Biochemist: What surface does this nanobody cover on its target, the Simiate-like protein (isoform X1) of Limulus polyphemus?

Target: MDKMRIVDFFPCVWERYYTPYFVVDQSISGDQCILFHSNGICVTTIAPSHPLFTKEKEIDSVDFQSRLNNQVSGRWKKGGQVMKPESPLCVIKCKDGTGFTIYSRVHGTLIEINKSLMDNPSLLVKKPWSDGYIAVILPPLHKSENQKKNLLSLESYQKLERVKRSSTT

Starting nanobody: EVQLVESGGGLVQPGGSLRLSCTASGMTIPLFDMGWYRQAPGNQRELAATINFYGIAKYADSVKGRFTISRDKNTVYLQMNSLKPEDTAVYYCHLRLFRPFRGEEDYWGQGTQVTVSS

This is the structural model for those sequences.
């Protein structure tokens, strides 16, 4: 069932540029991971503890709804939708009828949704912290670092009882 | 697919001014930095000025106070004032594109000559 471990999520390149932060959400939306690039870019993903992994749900589709209409020009404030932490990004629809709403979890401009998930939704579970990412969000410069204070570090996340332990004991 | 079109070079007397421009096209997302590098004959290419996607500029010490970089969407400008013969070089527009999980991609213009001489 839960064969995905945090170590399995690590593509080689991201450790140099990205720092993972986590949102624990015991509601039906589930846990998320936000990858912070050193240049300020945020990449929204799902966490290893998300029900898609722990309950082995089969994904039918990813519905981005109004986020499909997002248009951004060369300045990140112009044309892009403004996200708040509670802003929905998409609904992941499972074949059994279950739906999971994925939220931004950060304040910023929506730069990109991963449209590949519309054609190949299984990327969400096969490559969650690489080709299966959900969205790219750019926080305003003055909010980029402060937002981390409301999120769990990797170390804190790994200590939670509901999170699967790494292979090391 | 990323293309950089430069303009604004030329011949100018010492103390004069020039304004370079570079327009970028073919980017799929707006996550890129732009800037200008220069190369004098016999030298390595060196940074003159850069401006990131937040609009924060950085300058080489040799041009601080004389050059101003600015950006309007996909076009970058370099205002060069108080030009010196030492500023004579080919100036290259540079774009660094950020893609999630793929690292950084660098693109270069063909260069525009700036000559400062009497």

Structural biologist: A largely hydrophobic patch of strands and loops, with some helix and a few acidic residues. All structures and binding effects here are computed and remain untested by experiment. Numbering runs sequentially along each chain, without an antibody scheme.

Biochemist: Give a verdict on the nanobody changes threonine 28 to aspartate and aspartate 33 to asparagine: tighter, looser or the same?

Structural biologist: About the same, as predicted. Neither CDR1 position holds a steady contact beforehand, and afterwards Asp28 only brushes target Trp76. Binder Pro30 loses target Val72 at no evident cost. The starting design stays.

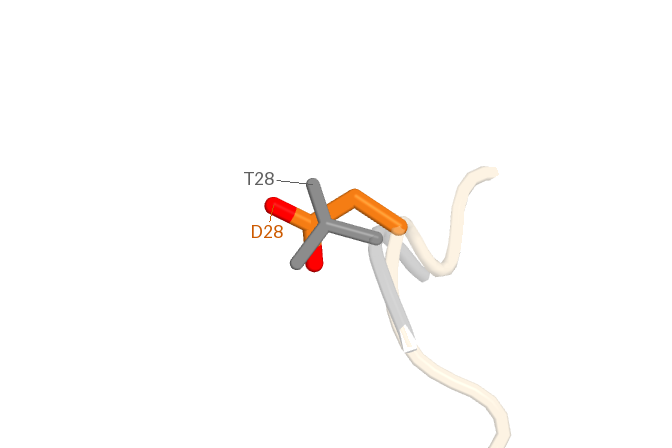
Threonine 28 to aspartate, old side chain gray and new orange, with no target residue (blue in these close-ups) near enough to draw. Here and below, any dashes link polar atoms that lie close in one sampled model; the text counts only contacts that most of the models share.

Biochemist: Do phenylalanine 53 to leucine, tyrosine 54 to tryptophan and glycine 55 to serine gain affinity?

Structural biologist: No, predicted affinity falls sharply. In CDR2, Phe53 lies against target Asn39, Ile41, Trp76 and Leu138, whereas leucine reaches only Ile41 and Leu138. Trp54 keeps tyrosine's contacts, and Ser55 loses glycine's faint touch on target Trp76. Losing the ring at 53 may matter, but no change is isolated.

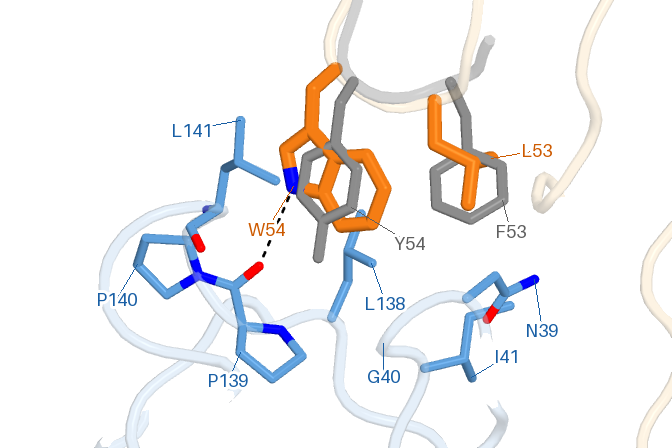
Tyrosine 54 to tryptophan and phenylalanine 53 to leucine, with target Asn39, Ile41, Leu138 and Leu141.

Biochemist: Do isoleucine 29 to lysine, proline 100 to histidine and arginine 102 to lysine compromise recognition?

Structural biologist: No, predicted recognition is essentially unaffected. Lys29 turns isoleucine's packing against target Glu112 into a salt bridge. In CDR3, His100 hydrogen-bonds to Glu112 and keeps target Val136 but loses Tyr133, while Lys102 gives up arginine's salt bridge to target Asp131. Gains and losses may cancel, so the starting design stays.

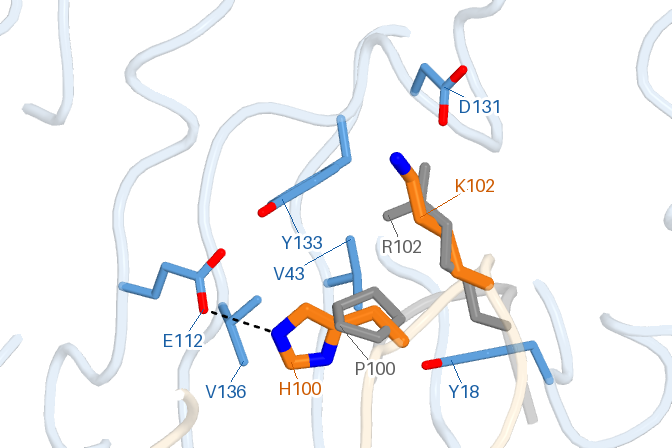
Proline 100 to histidine and arginine 102 to lysine, with target Glu112, Asp131, Tyr133 and Val136.

Biochemist: Does phenylalanine 98 to methionine improve binding?

Structural biologist: No, modelled binding is worse. The CDR3 ring rests on target Ile41, while methionine only grazes Ile41 and Asn39. A flexible chain probably covers this spot less well than a rigid, flat ring.

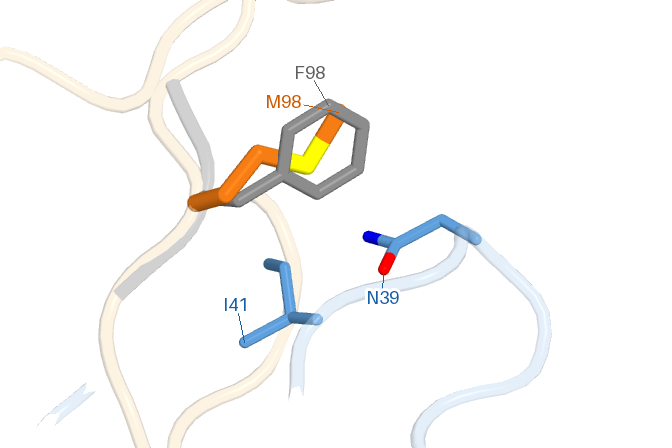
Phenylalanine 98 to methionine, with target Asn39 and Ile41.

Biochemist: What is the verdict on isoleucine 29 to leucine, phenylalanine 53 to histidine and arginine 102 to serine?

Structural biologist: Predicted binding is about the same. Leu29 loosens the contact with target Glu112, and Ser102 loses the Asp131 bridge. His53 gives up target Ile41 and Trp76 but keeps Asn39 and Leu138, adding a hydrogen bond to the Asn39 backbone that may compensate. The starting design stays.

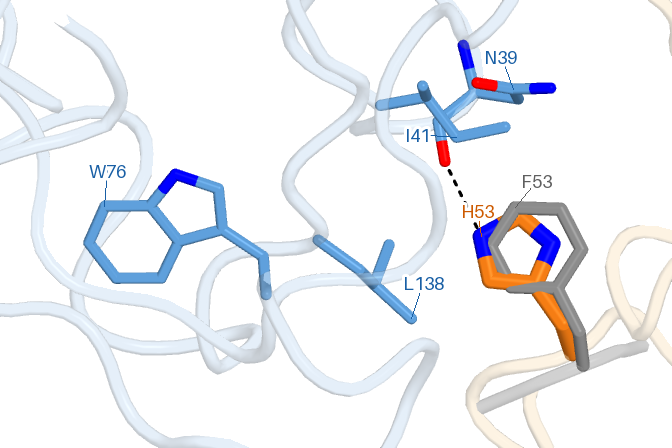
Phenylalanine 53 to histidine, with target Asn39, Ile41, Trp76 and Leu138.

Biochemist: Is isoleucine 29 to threonine a gain-of-affinity change?

Structural biologist: Yes, predicted affinity improves, making this the best design so far. Threonine leaves target Glu112 and lightly meets Trp76 and Ile111. Binder Pro30 loses target Val72, and Phe98 loses Ile41, so the contacts don't explain the gain. Perhaps a small polar residue suits the loop better.

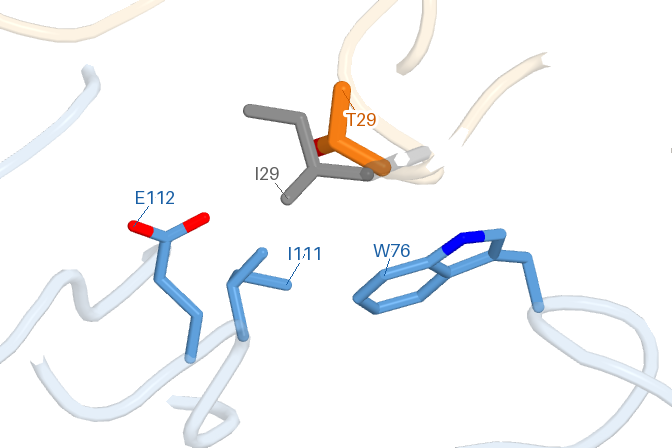
Isoleucine 29 to threonine, with target Trp76, Ile111 and Glu112.

Biochemist: On that new background, do proline 30 to leucine and proline 100 to isoleucine compromise recognition?

Structural biologist: Yes, severely in the prediction. Pro30 sits against target Trp76 and Ile111, but leucine keeps only Trp76. Ile100 keeps target Val136 and loses Tyr133. Removing prolines may also loosen the loops, though either change could be responsible.

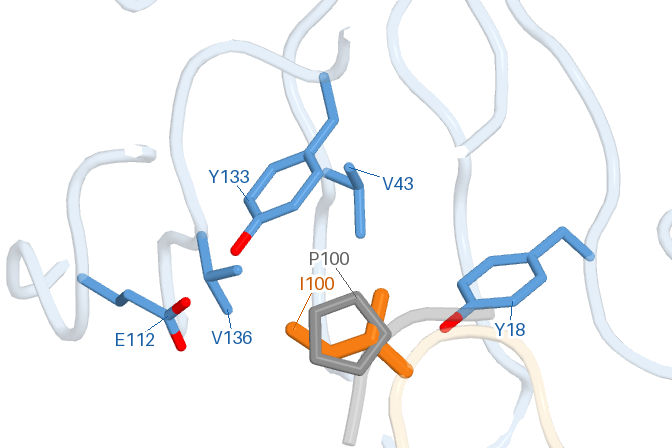
Proline 100 to isoleucine, with target Tyr133 and Val136.

Biochemist: Does tyrosine 54 to glutamate improve binding?

Structural biologist: No, it weakens predicted binding. Tyrosine lies along target Leu138, Pro140 and Leu141 and hydrogen-bonds to the Pro139 backbone. Glutamate keeps only Leu141, and its charge probably suits this nonpolar stretch poorly. Binder Phe98 picks up target His37 and Ile41, apparently not enough to compensate.

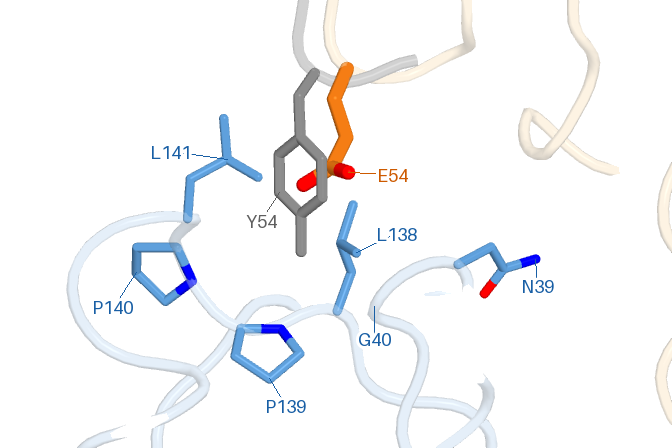
Tyrosine 54 to glutamate, with target Leu138, Pro139, Pro140 and Leu141.

Biochemist: Tighter, looser or the same with threonine 29 to isoleucine, leucine 31 to phenylalanine and arginine 102 to lysine?

Structural biologist: Far looser by prediction, and the nanobody cannot be placed reliably. The variant undoes the helpful threonine and enlarges Leu31, which fits against target Ile41 and Ile111. Crowding there is plausible but unproven. Arg102 by now only skims target Trp14, so it has little contact to lose.

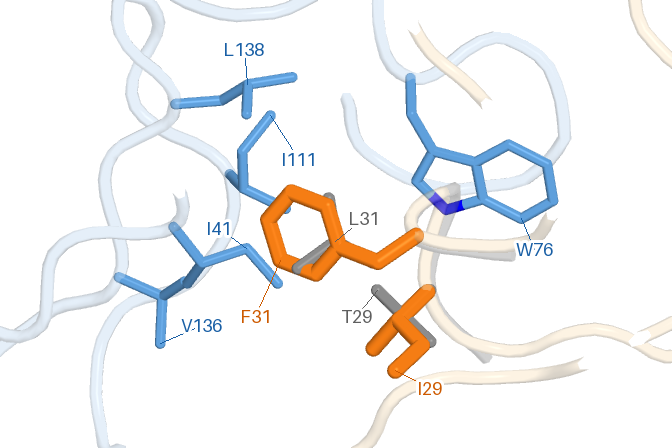
Leucine 31 to phenylalanine and threonine 29 to isoleucine, with target Ile41, Trp76 and Ile111.

Biochemist: Do threonine 28 to aspartate, tyrosine 54 to histidine and glutamate 105 to phenylalanine gain affinity?

Structural biologist: Yes, computed affinity rises, and all three carry forward. His54 keeps target Leu141, leaves Leu138 and Pro140, and moves its hydrogen bond from the Pro139 backbone to that of Asn39. Asp28 brushes target Val72, and position 105 has no steady contact either way. Binder Phe98 gains target His37 and Ile41, while Ile56 loses Leu141 and Pro100 loses Tyr133. The compact polar ring may suit 54, but the credit belongs to the set.

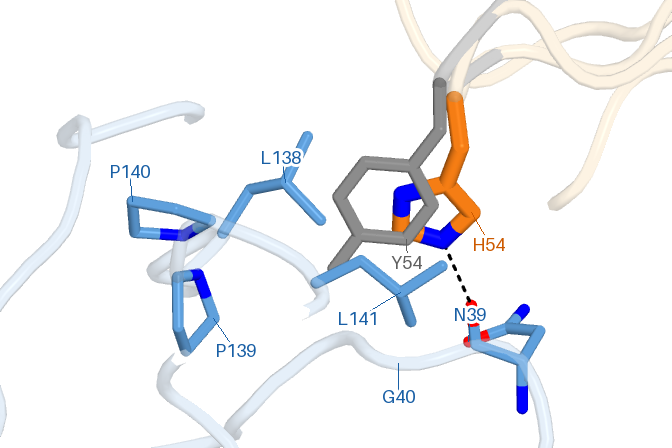
Tyrosine 54 to histidine, with target Asn39, Leu138, Pro139 and Leu141.

Biochemist: Do histidine 54 to serine, phenylalanine 98 to leucine and phenylalanine 101 to threonine compromise recognition?

Structural biologist: Yes, predicted recognition collapses, leaving the binding geometry uncertain. Beforehand, Phe101 in CDR3 nestles among target Trp14, Tyr18, Leu35, Val43, Trp129, Ser130 and Tyr133, with backbone hydrogen bonds to Trp14 and Tyr18. Threonine probably cannot fill that pocket, but the rings at 54 and 98 disappear too.

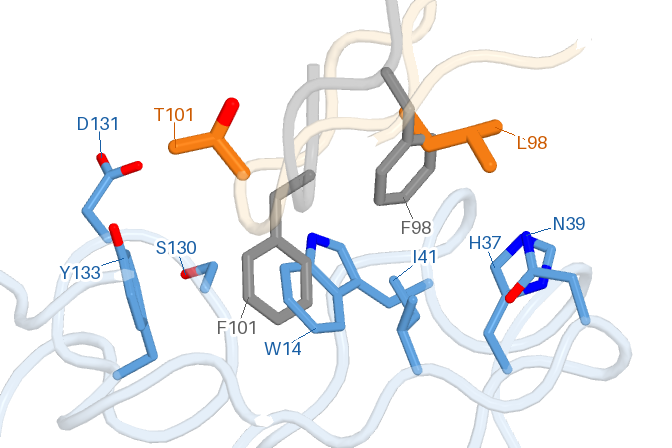
Phenylalanine 101 to threonine and phenylalanine 98 to leucine, with target Trp14, His37, Ile41 and Tyr133.

Biochemist: Do aspartate 28 to asparagine and phenylalanine 101 to histidine improve binding?

Structural biologist: No, binding is expected to worsen. His101 retains only target Trp14 and Tyr133 and loses the backbone hydrogen bonds. Asn28 loses a marginal touch on target Val72. Binder Phe98 slips off target His37, though His54, Pro100 and Glu104 gain contacts. A smaller, polar ring in a hydrophobic pocket is the likelier cause.

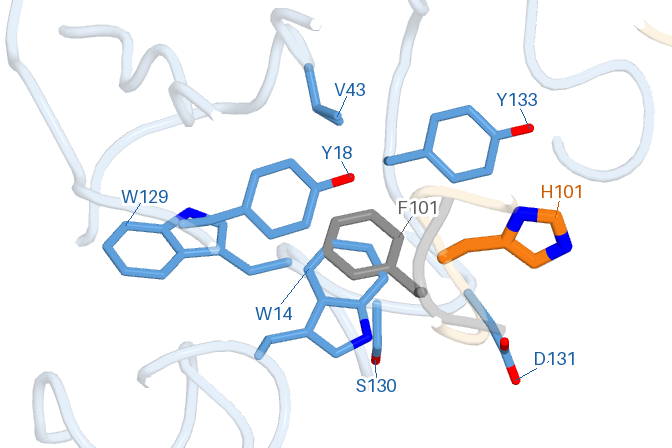
Phenylalanine 101 to histidine, with target Trp14, Tyr18, Trp129 and Tyr133.

Biochemist: What is the verdict on threonine 29 to lysine, leucine 31 to isoleucine and arginine 102 to tyrosine?

Structural biologist: Much looser predicted binding. Lys29 forms a salt bridge with target Glu112 and a hydrogen bond to Tyr133, and Tyr102 hydrogen-bonds to target Asp131. However, Ile31 loses target Ile41, and binder Pro100 loses Val136. New polar bonds, which must compete with water, seem not to repay the lost hydrophobic packing.

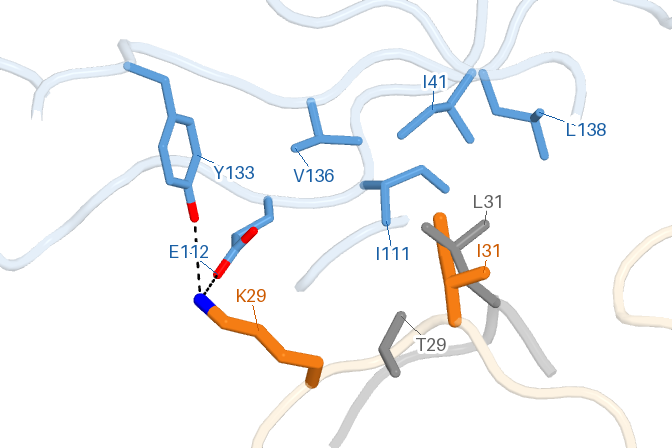
Leucine 31 to isoleucine and threonine 29 to lysine, with target Ile41, Ile111, Glu112 and Tyr133.

Biochemist: Do phenylalanine 98 to isoleucine and arginine 102 to methionine gain affinity?

Structural biologist: No, modelled affinity drops steeply. Ile98 trades the ring's packing against target His37 and Ile41 for glancing contact with Asn39 and Ile41, and Met102 holds nothing steadily. Binder His54 gains target Leu138, but Phe101 loses its backbone hydrogen bonds and its packing against Trp14. That suggests the disturbance spreads along CDR3.

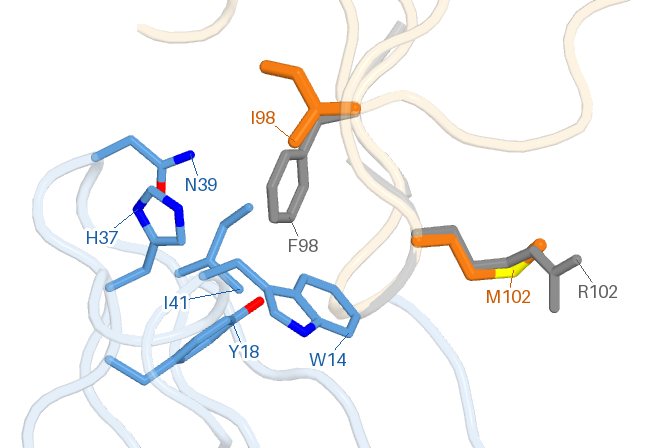
Phenylalanine 98 to isoleucine and arginine 102 to methionine, with target Trp14, His37, Asn39 and Ile41.

Biochemist: Do glycine 26 to tyrosine and proline 100 to valine compromise recognition?

Structural biologist: No, predicted recognition improves, and both are kept. Val100 holds target Val136 and recovers Tyr133, although binder Phe101 loses its backbone hydrogen bond to Trp14. Position 26 in CDR1 has no steady contact before or after. Valine may fit better here, but an indirect effect of Tyr26 remains possible.

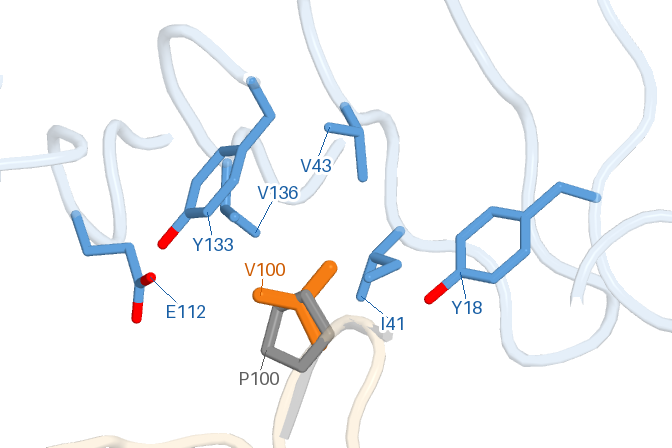
Proline 100 to valine, with target Tyr133 and Val136.

Biochemist: Which design is best overall?

Structural biologist: That last variant, with Tyr26, Asp28, Thr29, His54, Val100 and Phe105. It is predicted to bind far better than the start, with a confidently modelled interface.

Final nanobody: EVQLVESGGGLVQPGGSLRLSCTASYMDTPLFDMGWYRQAPGNQRELAATINFHGIAKYADSVKGRFTISRDKNTVYLQMNSLKPEDTAVYYCHLRLFRVFRGEFDYWGQGTQVTVSS

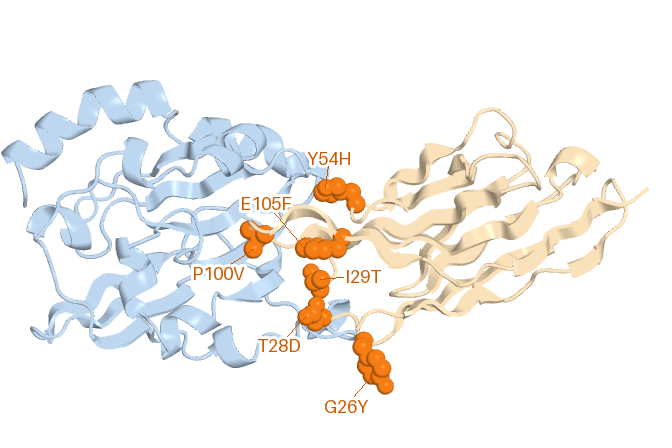
The final complex, target pale blue and binder pale orange, with side chains that differ from the start as orange spheres.

Biochemist: So what does this target want from a binder?

Structural biologist: The predictions favor hydrophobic packing built on CDR3: Phe101 in the pocket lined by target Trp14, Tyr18 and Trp129, Phe98 against His37 and Ile41, and a compact residue such as Val100 against Tyr133 and Val136. In CDR1 they favor a small Thr29, with Pro30 and Leu31 covering target Trp76, Ile111 and Ile41. In CDR2 they favor a ring at 53 and histidine at 54, near target Asn39, Leu138 and Leu141.

They argue against glutamate at 54, non-aromatic residues at 98 and smaller polar residues at 101. Variants replacing Pro30 or Leu31 also fare badly, though always with other changes present. Avoid trading packing for polar bonds to target Glu112 or Asp131, since no variant adding them is predicted to bind better.